User: The target is a DUF3299 domain-containing protein from Cytophagia: MKKILIILMFITATGFVQAQNPDEKDGVKMRGIQVWRTLADVKYEIQKDEYGDLYVPVFGEKIEDLRDQVVEVEGYIIPSDYTFVYDYLILSLLPISECFFCGSGGPETVMEVHLKEGEKYKYNTKRLKFRGKLKLNADNPDKLMYQLVDGEFLGLSDDSY
The starting minibinder is: SAKEKIAALEKRIEELKASGASEEEILEVEHQIDVLKFKPVIEAFRKGRDPKEAIEEFRELNQ

This is the structural model for those sequences.
């Protein structure tokens, strides 16, 4: 009896140590459409500067929990550059015929994706899956509100979730 | 003009289809058309300009 209890305690302790490694192995905080649904919980505060009204994003608590976390996001490439092979792209929740840049949806429905150094992806019109670290931007007008850095292409986003 | 370039590229797509070109060859030309439509809107937004006029032009090009 005492030997079995000691083994169970060691298994629990070993699990605690290995829990750091399983999180690094997978390391994905959130996947699929839930990422976009979480990112939609953003509000805009109006601030004034010398040129008029500024709409500053205020990220909800669940969005802030994703700051600097690895996520898997699904979406469509916006055709933003004449190069057919991209290492930087804009990913949209909505198809390109209905996207933010077509006047539909809000800025929370698009994000920038910076692929890992040396990685490139050939344009297509299908829904795609990318993994990367999520960055939030509330104050740099040269960037979108959301960026995915160290981006990695994972395959076609069909109903696989 | 963008309208003239798009019309020429659309004609090229029809020629490629008629000659049995691959889906990728056709997609490369379709991509060029879409960049012509989207790039002005993206640039207006990133430069802090009102994208309204560029969005209106985009919608007209899709007529």
């Amino acid at each position: 009896m005492k030997k079995i209890l000691i083994i169970l305690m060691f298994i629990t302790a070993t699990g605690f140590v290995q829990a750091q490694n399983p999180d690094e192995k997978d390391g994905v905080k959130m996947r699929g459409i839930q990422v976009w649904r979480t990112l939609a919980d953003v509000k805009y505060e109006i601030q004034k500067d010398e040129y008029g009204d500024l709409y500053v994003p205020v990220f909800g608590e669940k969005i802030e929990d994703l700051r600097d976390q690895v996520v898997e996001v699904e979406g469509y490439i916006i055709p933003s550059d004449y190069t057919f092979v991209y290492d930087y792209l804009i990913l949209s929740l909505l198809p390109i015929s209905e996207c933010f840049f077509c006047g539909s949806g809000g800025p929370e429905t698009v994000m920038e994706v910076h692929l890992k150094e040396g990685e490139k992806y050939k344009y297509n019109t299908k829904r795609l899956k990318f993994r990367g670290k999520l960055k939030l931007n509330a104050d740099n007008p040269d960037k979108l509100m959301y960026q995915l850095v160290d981006g990695e292409f994972l395959g076609l986003s069909d109903d696989s979730y | 003009s963008a309208k003239e370039k798009i019309a020429a590229l659309e004609k090229r797509i029809e020629e490629l289809k008629a000659s049995g070109a691959s889906e990728e060859e056709i997609l490369e030309v379709e991509h060029q058309i879409d960049v012509l439509k989207f790039k002005p809107v993206i640039e207006a937004f990133r430069k802090g300009r009102d994208p309204k006029e560029a969005i209106e032009e985009f919608r007209e090009l899709n007529q």
Where do they meet?

Expert: Mostly along the binder's second helix, which crosses target loop residues P79 to Y86 and reaches F101 and E112. The third helix touches the target around C102. All structures and binding outcomes here come from computation, not experiment. Each mutant is compared with the template, the best design so far.

User: Do L27M, V35K and R46N together leave binding intact?

Expert: No, predicted binding is badly impaired, and no reliable pose emerges. In the template, L27 rests on target F84 and Y123, V35 on P79 and Y82, and R46 forms a salt bridge with target E112. Neutral asparagine cannot keep that bridge, though all three substitutions are suspects.

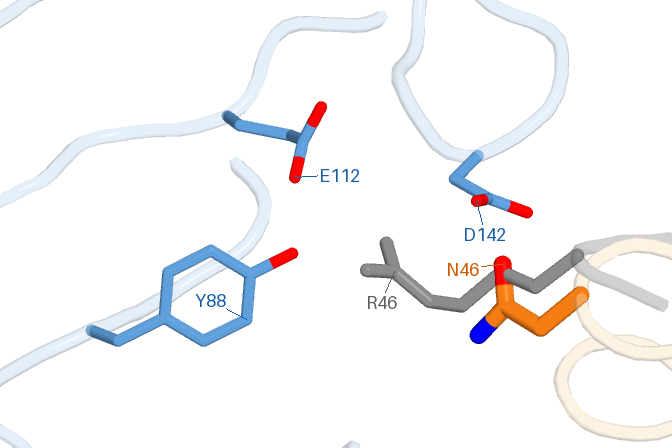
R46N overlaid on the template's pose near target Y88, E112 and D142, with old side chains gray, new ones orange and target residues blue. The close-ups each come from a single predicted structure, whose polar contacts are dashed; the description keeps to bonds found in a majority of the models.

User: What does H31L do to affinity?

Expert: It reduces predicted affinity and leaves the pose uncertain. H31 sits among the target's aromatic rings, hydrogen bonding to Y86 and the D81 backbone. Leucine has neither a ring nor polar side-chain atoms, which probably explains the loss.

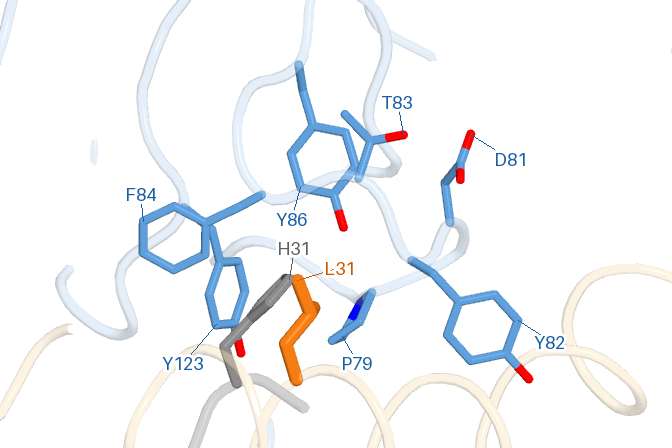
H31L among target D81, Y82, F84, Y86 and Y123.

User: How do D34L, V35I and F58R change affinity?

Expert: They probably lower it, and the model cannot place this mutant confidently. D34 and V35 lie against target P79, and third-helix F58 against C102. Crowding at the proline or the new charge at 58 could be responsible.

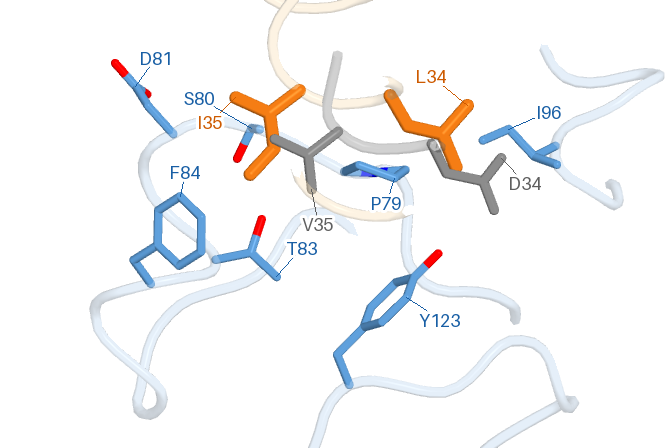
V35I and D34L near target P79, S80 and D81.

User: Does the I55G mutant bind less or more avidly than the template?

Expert: Less avidly, by prediction, with no dependable pose. I55 touches target G103. Glycine removes that side chain and may also loosen the third helix.

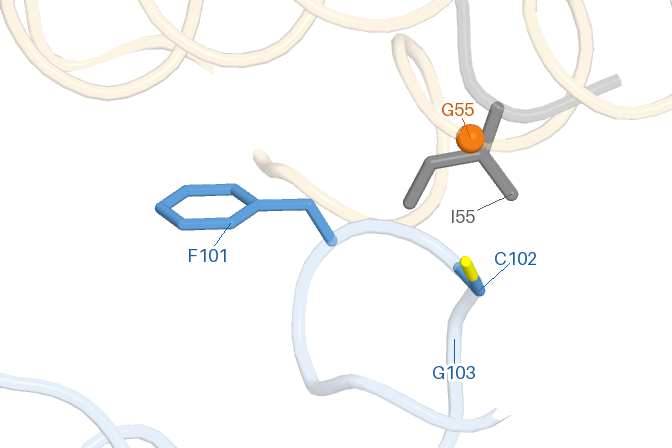
I55G beside target F101, C102 and G103.

User: So if I introduce L27E, does binding go down?

Expert: Yes, predicted binding drops sharply, and no convincing complex forms. L27 lies against target F84, Y123 and N124, and burying a carboxylate beside those rings is likely costly.

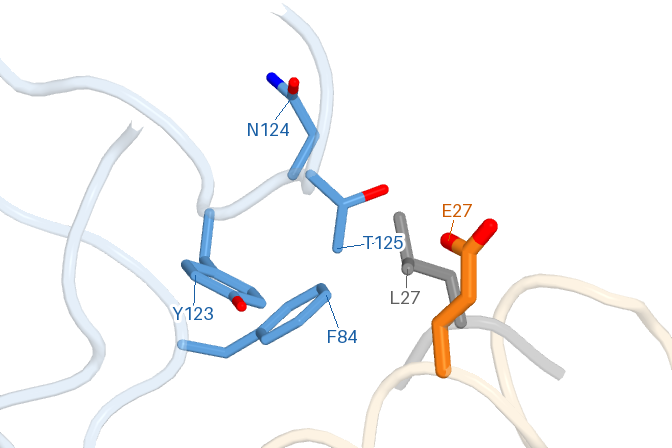
L27E beside target F84, Y123 and N124.

User: Say whether F45I hurts or helps binding.

Expert: It helps in the model, so this mutant becomes the template. In the second helix, F45 touches target F100, F101 and L144, whereas I45 keeps L144 and reaches P107. Binder R46 gains contact with target D142 and K143, although H31 loses its backbone hydrogen bond. The smaller side chain may let the helix settle differently.

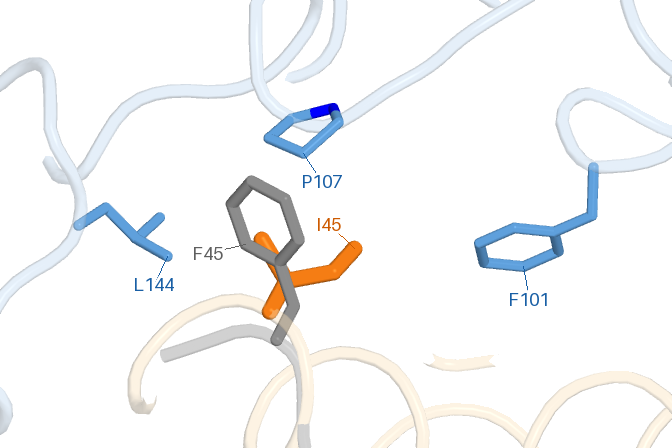
F45I near target F101, P107 and L144, with the old binder overlaid on the new pose.

User: Does K5R leave binding intact?

Expert: No, it impairs predicted binding. Neither residue steadily touches the target from this first-helix position. Binder K47 loses its hold on target P141, but the contacts do not reveal why.

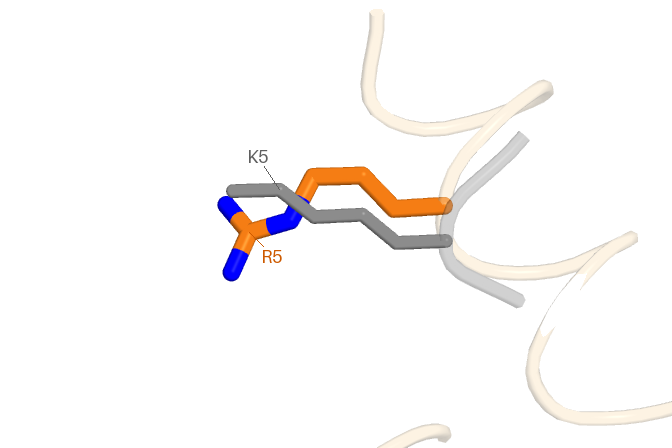
K5R, with no target residue close enough to draw.

User: What do L27V, H31Q, F38P and R46E do to affinity?

Expert: They greatly reduce predicted affinity, leaving no trustworthy pose. All four alter second-helix contacts. Proline likely disrupts the helix where F38 meets target I78, P79 and I96, and E46 would face the like charge of target E112. Their shares of the loss cannot be separated.

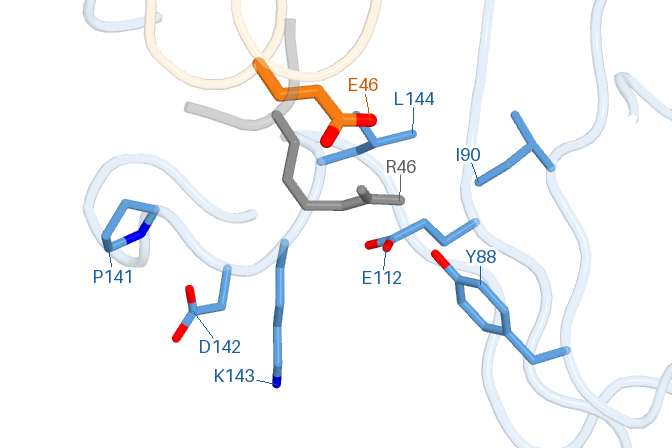
R46E overlaid on the template's pose near target Y88, E112 and D142.

User: How do L27A, E28D and I45L change affinity?

Expert: They probably lower it a great deal. A27 loses target F84 and Y123, D28 only grazes F84, and L45 keeps P107 but loses L144. Binder E24 also gives up its salt bridge to target K122. Thinner packing at both ends of the helix is a plausible cause.

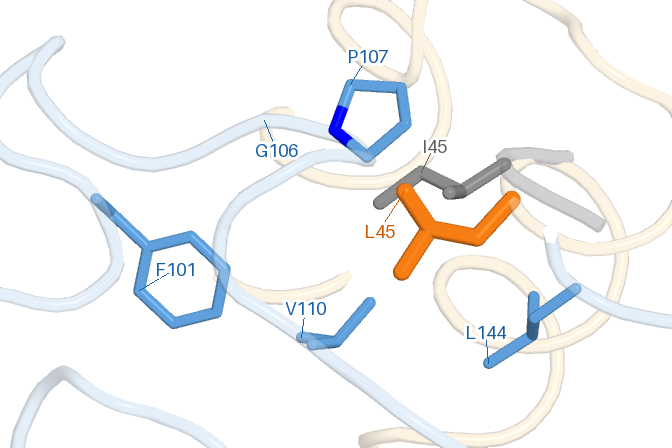
I45L near target P107, V110 and L144.

User: With E28K, L36I, F38L and N62S, is binding less or more avid?

Expert: More avid, the model predicts, and all four carry forward. K28 still touches target F84, and I36 rests on Y82, which L36 only brushes. L38 keeps target P79, I96 and F101 while releasing I78 and F100, so a ring seems dispensable there. Position 62 stays off the interface. No single substitution can take the credit.

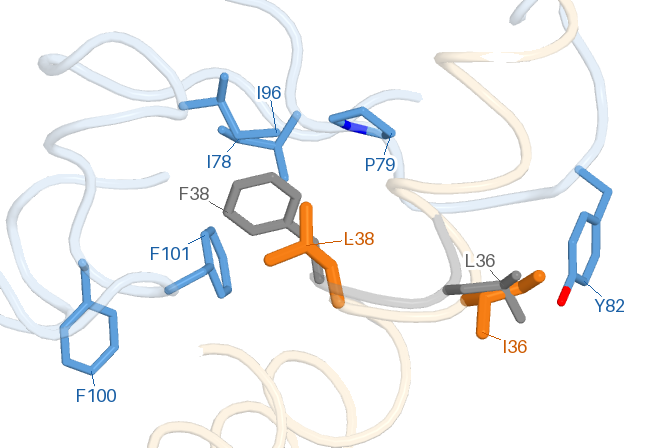
F38L and L36I near target P79, Y82, I96 and F101.

User: So if I introduce K5R, E23D and E57R, does binding go down?

Expert: No, predicted binding goes up, making this the template. R5 now hydrogen bonds to target Y82, while positions 23 and 57 make no steady target contact before or after. Since K5R alone fares worse on the earlier template, any benefit from it seems to depend on the other substitutions.

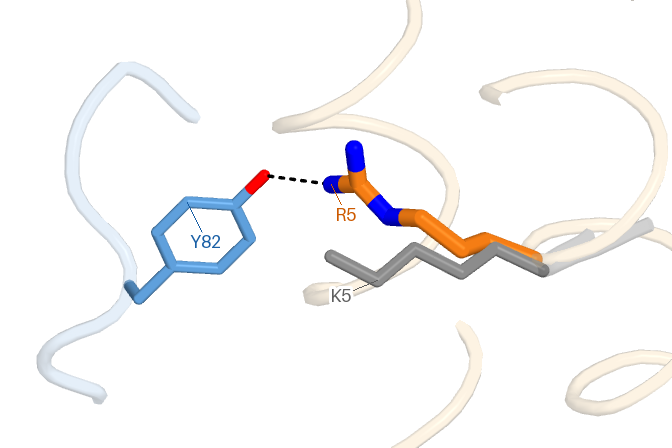
K5R beside target Y82.

User: Say whether H31L, D34N and L38F hurt or help.

Expert: They hurt predicted binding severely, and the pose becomes unreliable. D34 and L38 both lie against target P79. Leucine at 31 again removes the hydrogen bond to target Y86, and its earlier result makes it a likely contributor.

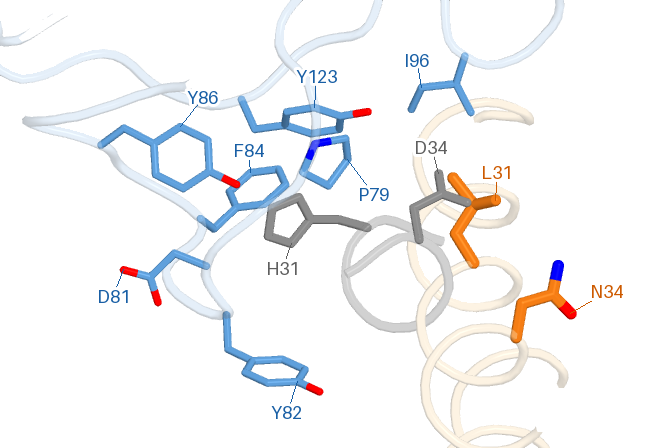
H31L and D34N overlaid on the template's pose near target P79, F84 and Y86.

User: Do L38P, K39L and R49Y leave binding intact?

Expert: No, predicted binding suffers heavily, with no credible pose. K39 makes only glancing contact, but proline may break the helix where L38 meets target P79 and I96. Tyrosine also cannot replace the salt bridge from R49, in the binder's loop, to target D49.

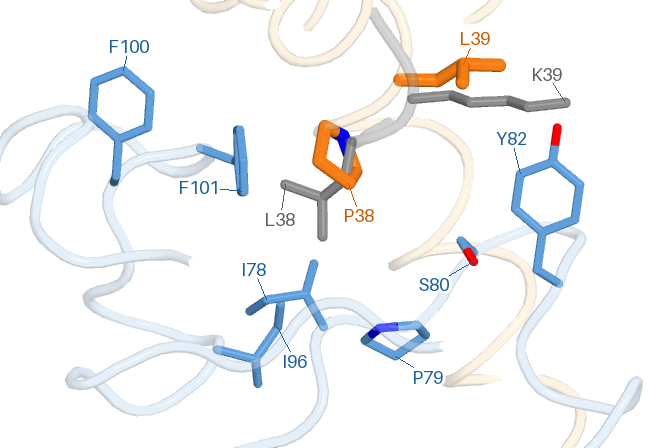
L38P and K39L near target P79, Y82 and I96.

User: What do R46E, R49K and I55G do to affinity?

Expert: They reduce it steeply in the prediction, and placement is uncertain. E46 reverses the charge facing target E112. K49 stays positive but may not match arginine's bonds to target D49 and the D53 backbone. G55, already unfavorable alone, removes the side chain now touching target F101.

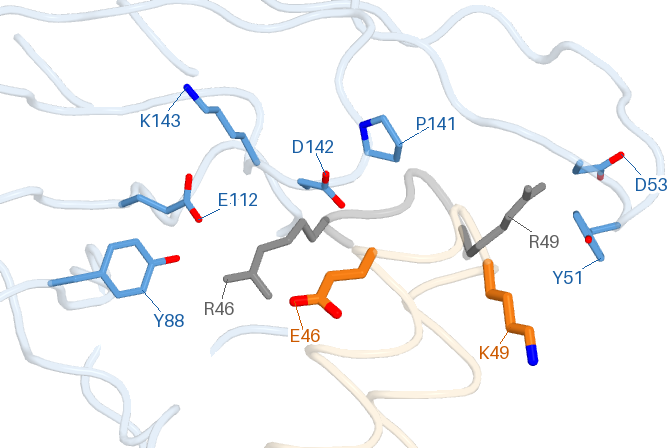
R46E and R49K overlaid on the template's pose near target D53, Y88 and E112.

User: How do L27F, H31F and Q32L change affinity?

Expert: They probably lower it. F27 keeps target Y123 but loses F84. F31 still sits among the rings but cannot hydrogen bond to target Y86, and L32 loses a faint contact with Y82. The bonds from binder R5 and E24 also vanish. Extra hydrophobic bulk appears a poor substitute for polar pairing here.

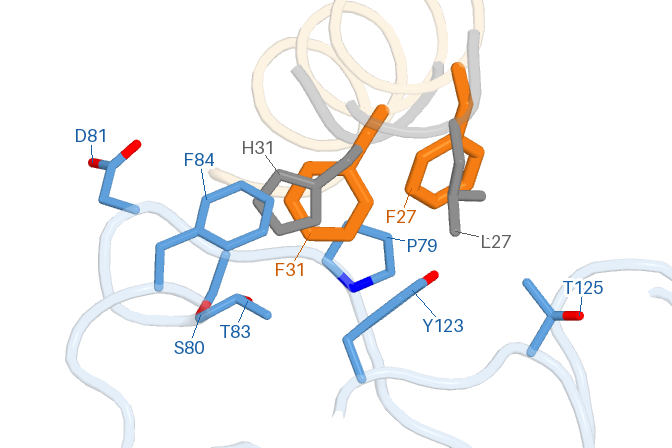
H31F and L27F near target P79, F84 and Y123.

User: With D34N, G48A, R49W and R59N, is binding less or more avid?

Expert: Far less avid, by prediction, and no pose is convincing. In the template, D34 touches target P79 and R59 touches C102, while G48 pairs backbone to backbone with target Y55. Alanine may strain that loop, and tryptophan forfeits the salt bridge to target D49, but neither is tested alone.

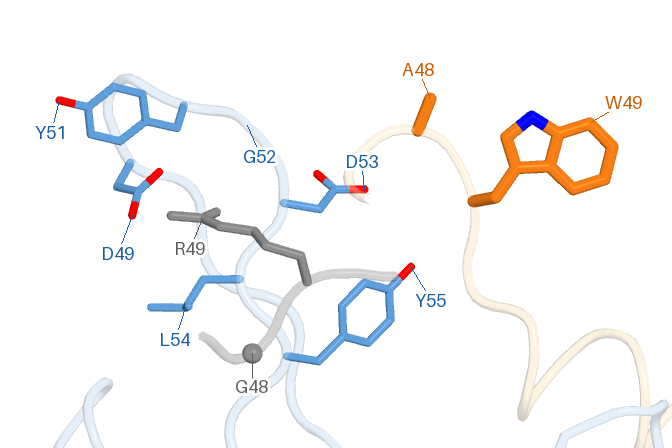
R49W and G48A overlaid on the template's pose near target D49, D53 and Y55.

User: So if I introduce K11A, V41L and I45M, does binding go down?

Expert: No, it is predicted to go up, and these substitutions are kept. L41 stays on target F101, and M45 keeps P107 while trading L144 for V110. Position 11 has no steady target contact either way. The longer side chains may fit this nonpolar patch better, though binder L38 and I42 lose target I78.

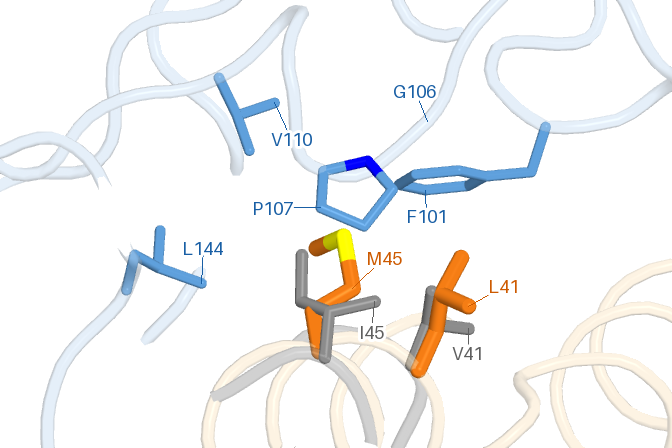
I45M and V41L near target F101, P107 and V110.

User: Which design comes out best overall?

Expert: That last mutant, which has a confidently modelled interface and far better predicted binding than the start. It carries K5R, K11A, E23D, E28K, L36I, F38L, V41L, F45M, E57R and N62S.
Its sequence is: SAKERIAALEARIEELKASGASDEEILKVEHQIDVIKLKPLIEAMRKGRDPKEAIERFRELSQ

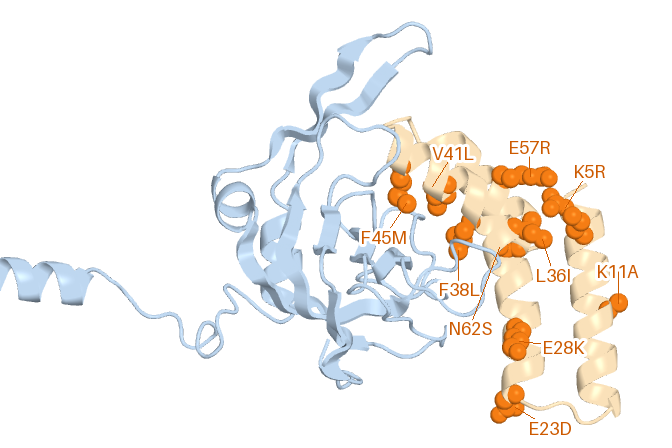
The final complex, with the target pale blue, the binder pale orange and side chains that differ from the start as orange spheres.

User: What does this target want from a binder?

Expert: The predictions favor a second helix with nonpolar packing and a few precise polar contacts. Leucine suits 27, against target F84 and Y123, and histidine suits 31, where it both packs and hydrogen bonds to target Y86. Aliphatic residues at 35, 38, 41 and 42 cover target P79, I96, F101 and I90, while isoleucine or methionine at 45 reaches P107. Binder R46 and R49 pair with target E112 and D49, G48 bonds to the target's Y55 backbone, and I55 adds third-helix packing.

The clearest things to avoid are glutamate at 27, leucine at 31 and glycine at 55. Proline at 38 and replacing either of those arginines also look unfavorable, though they appear only alongside other substitutions.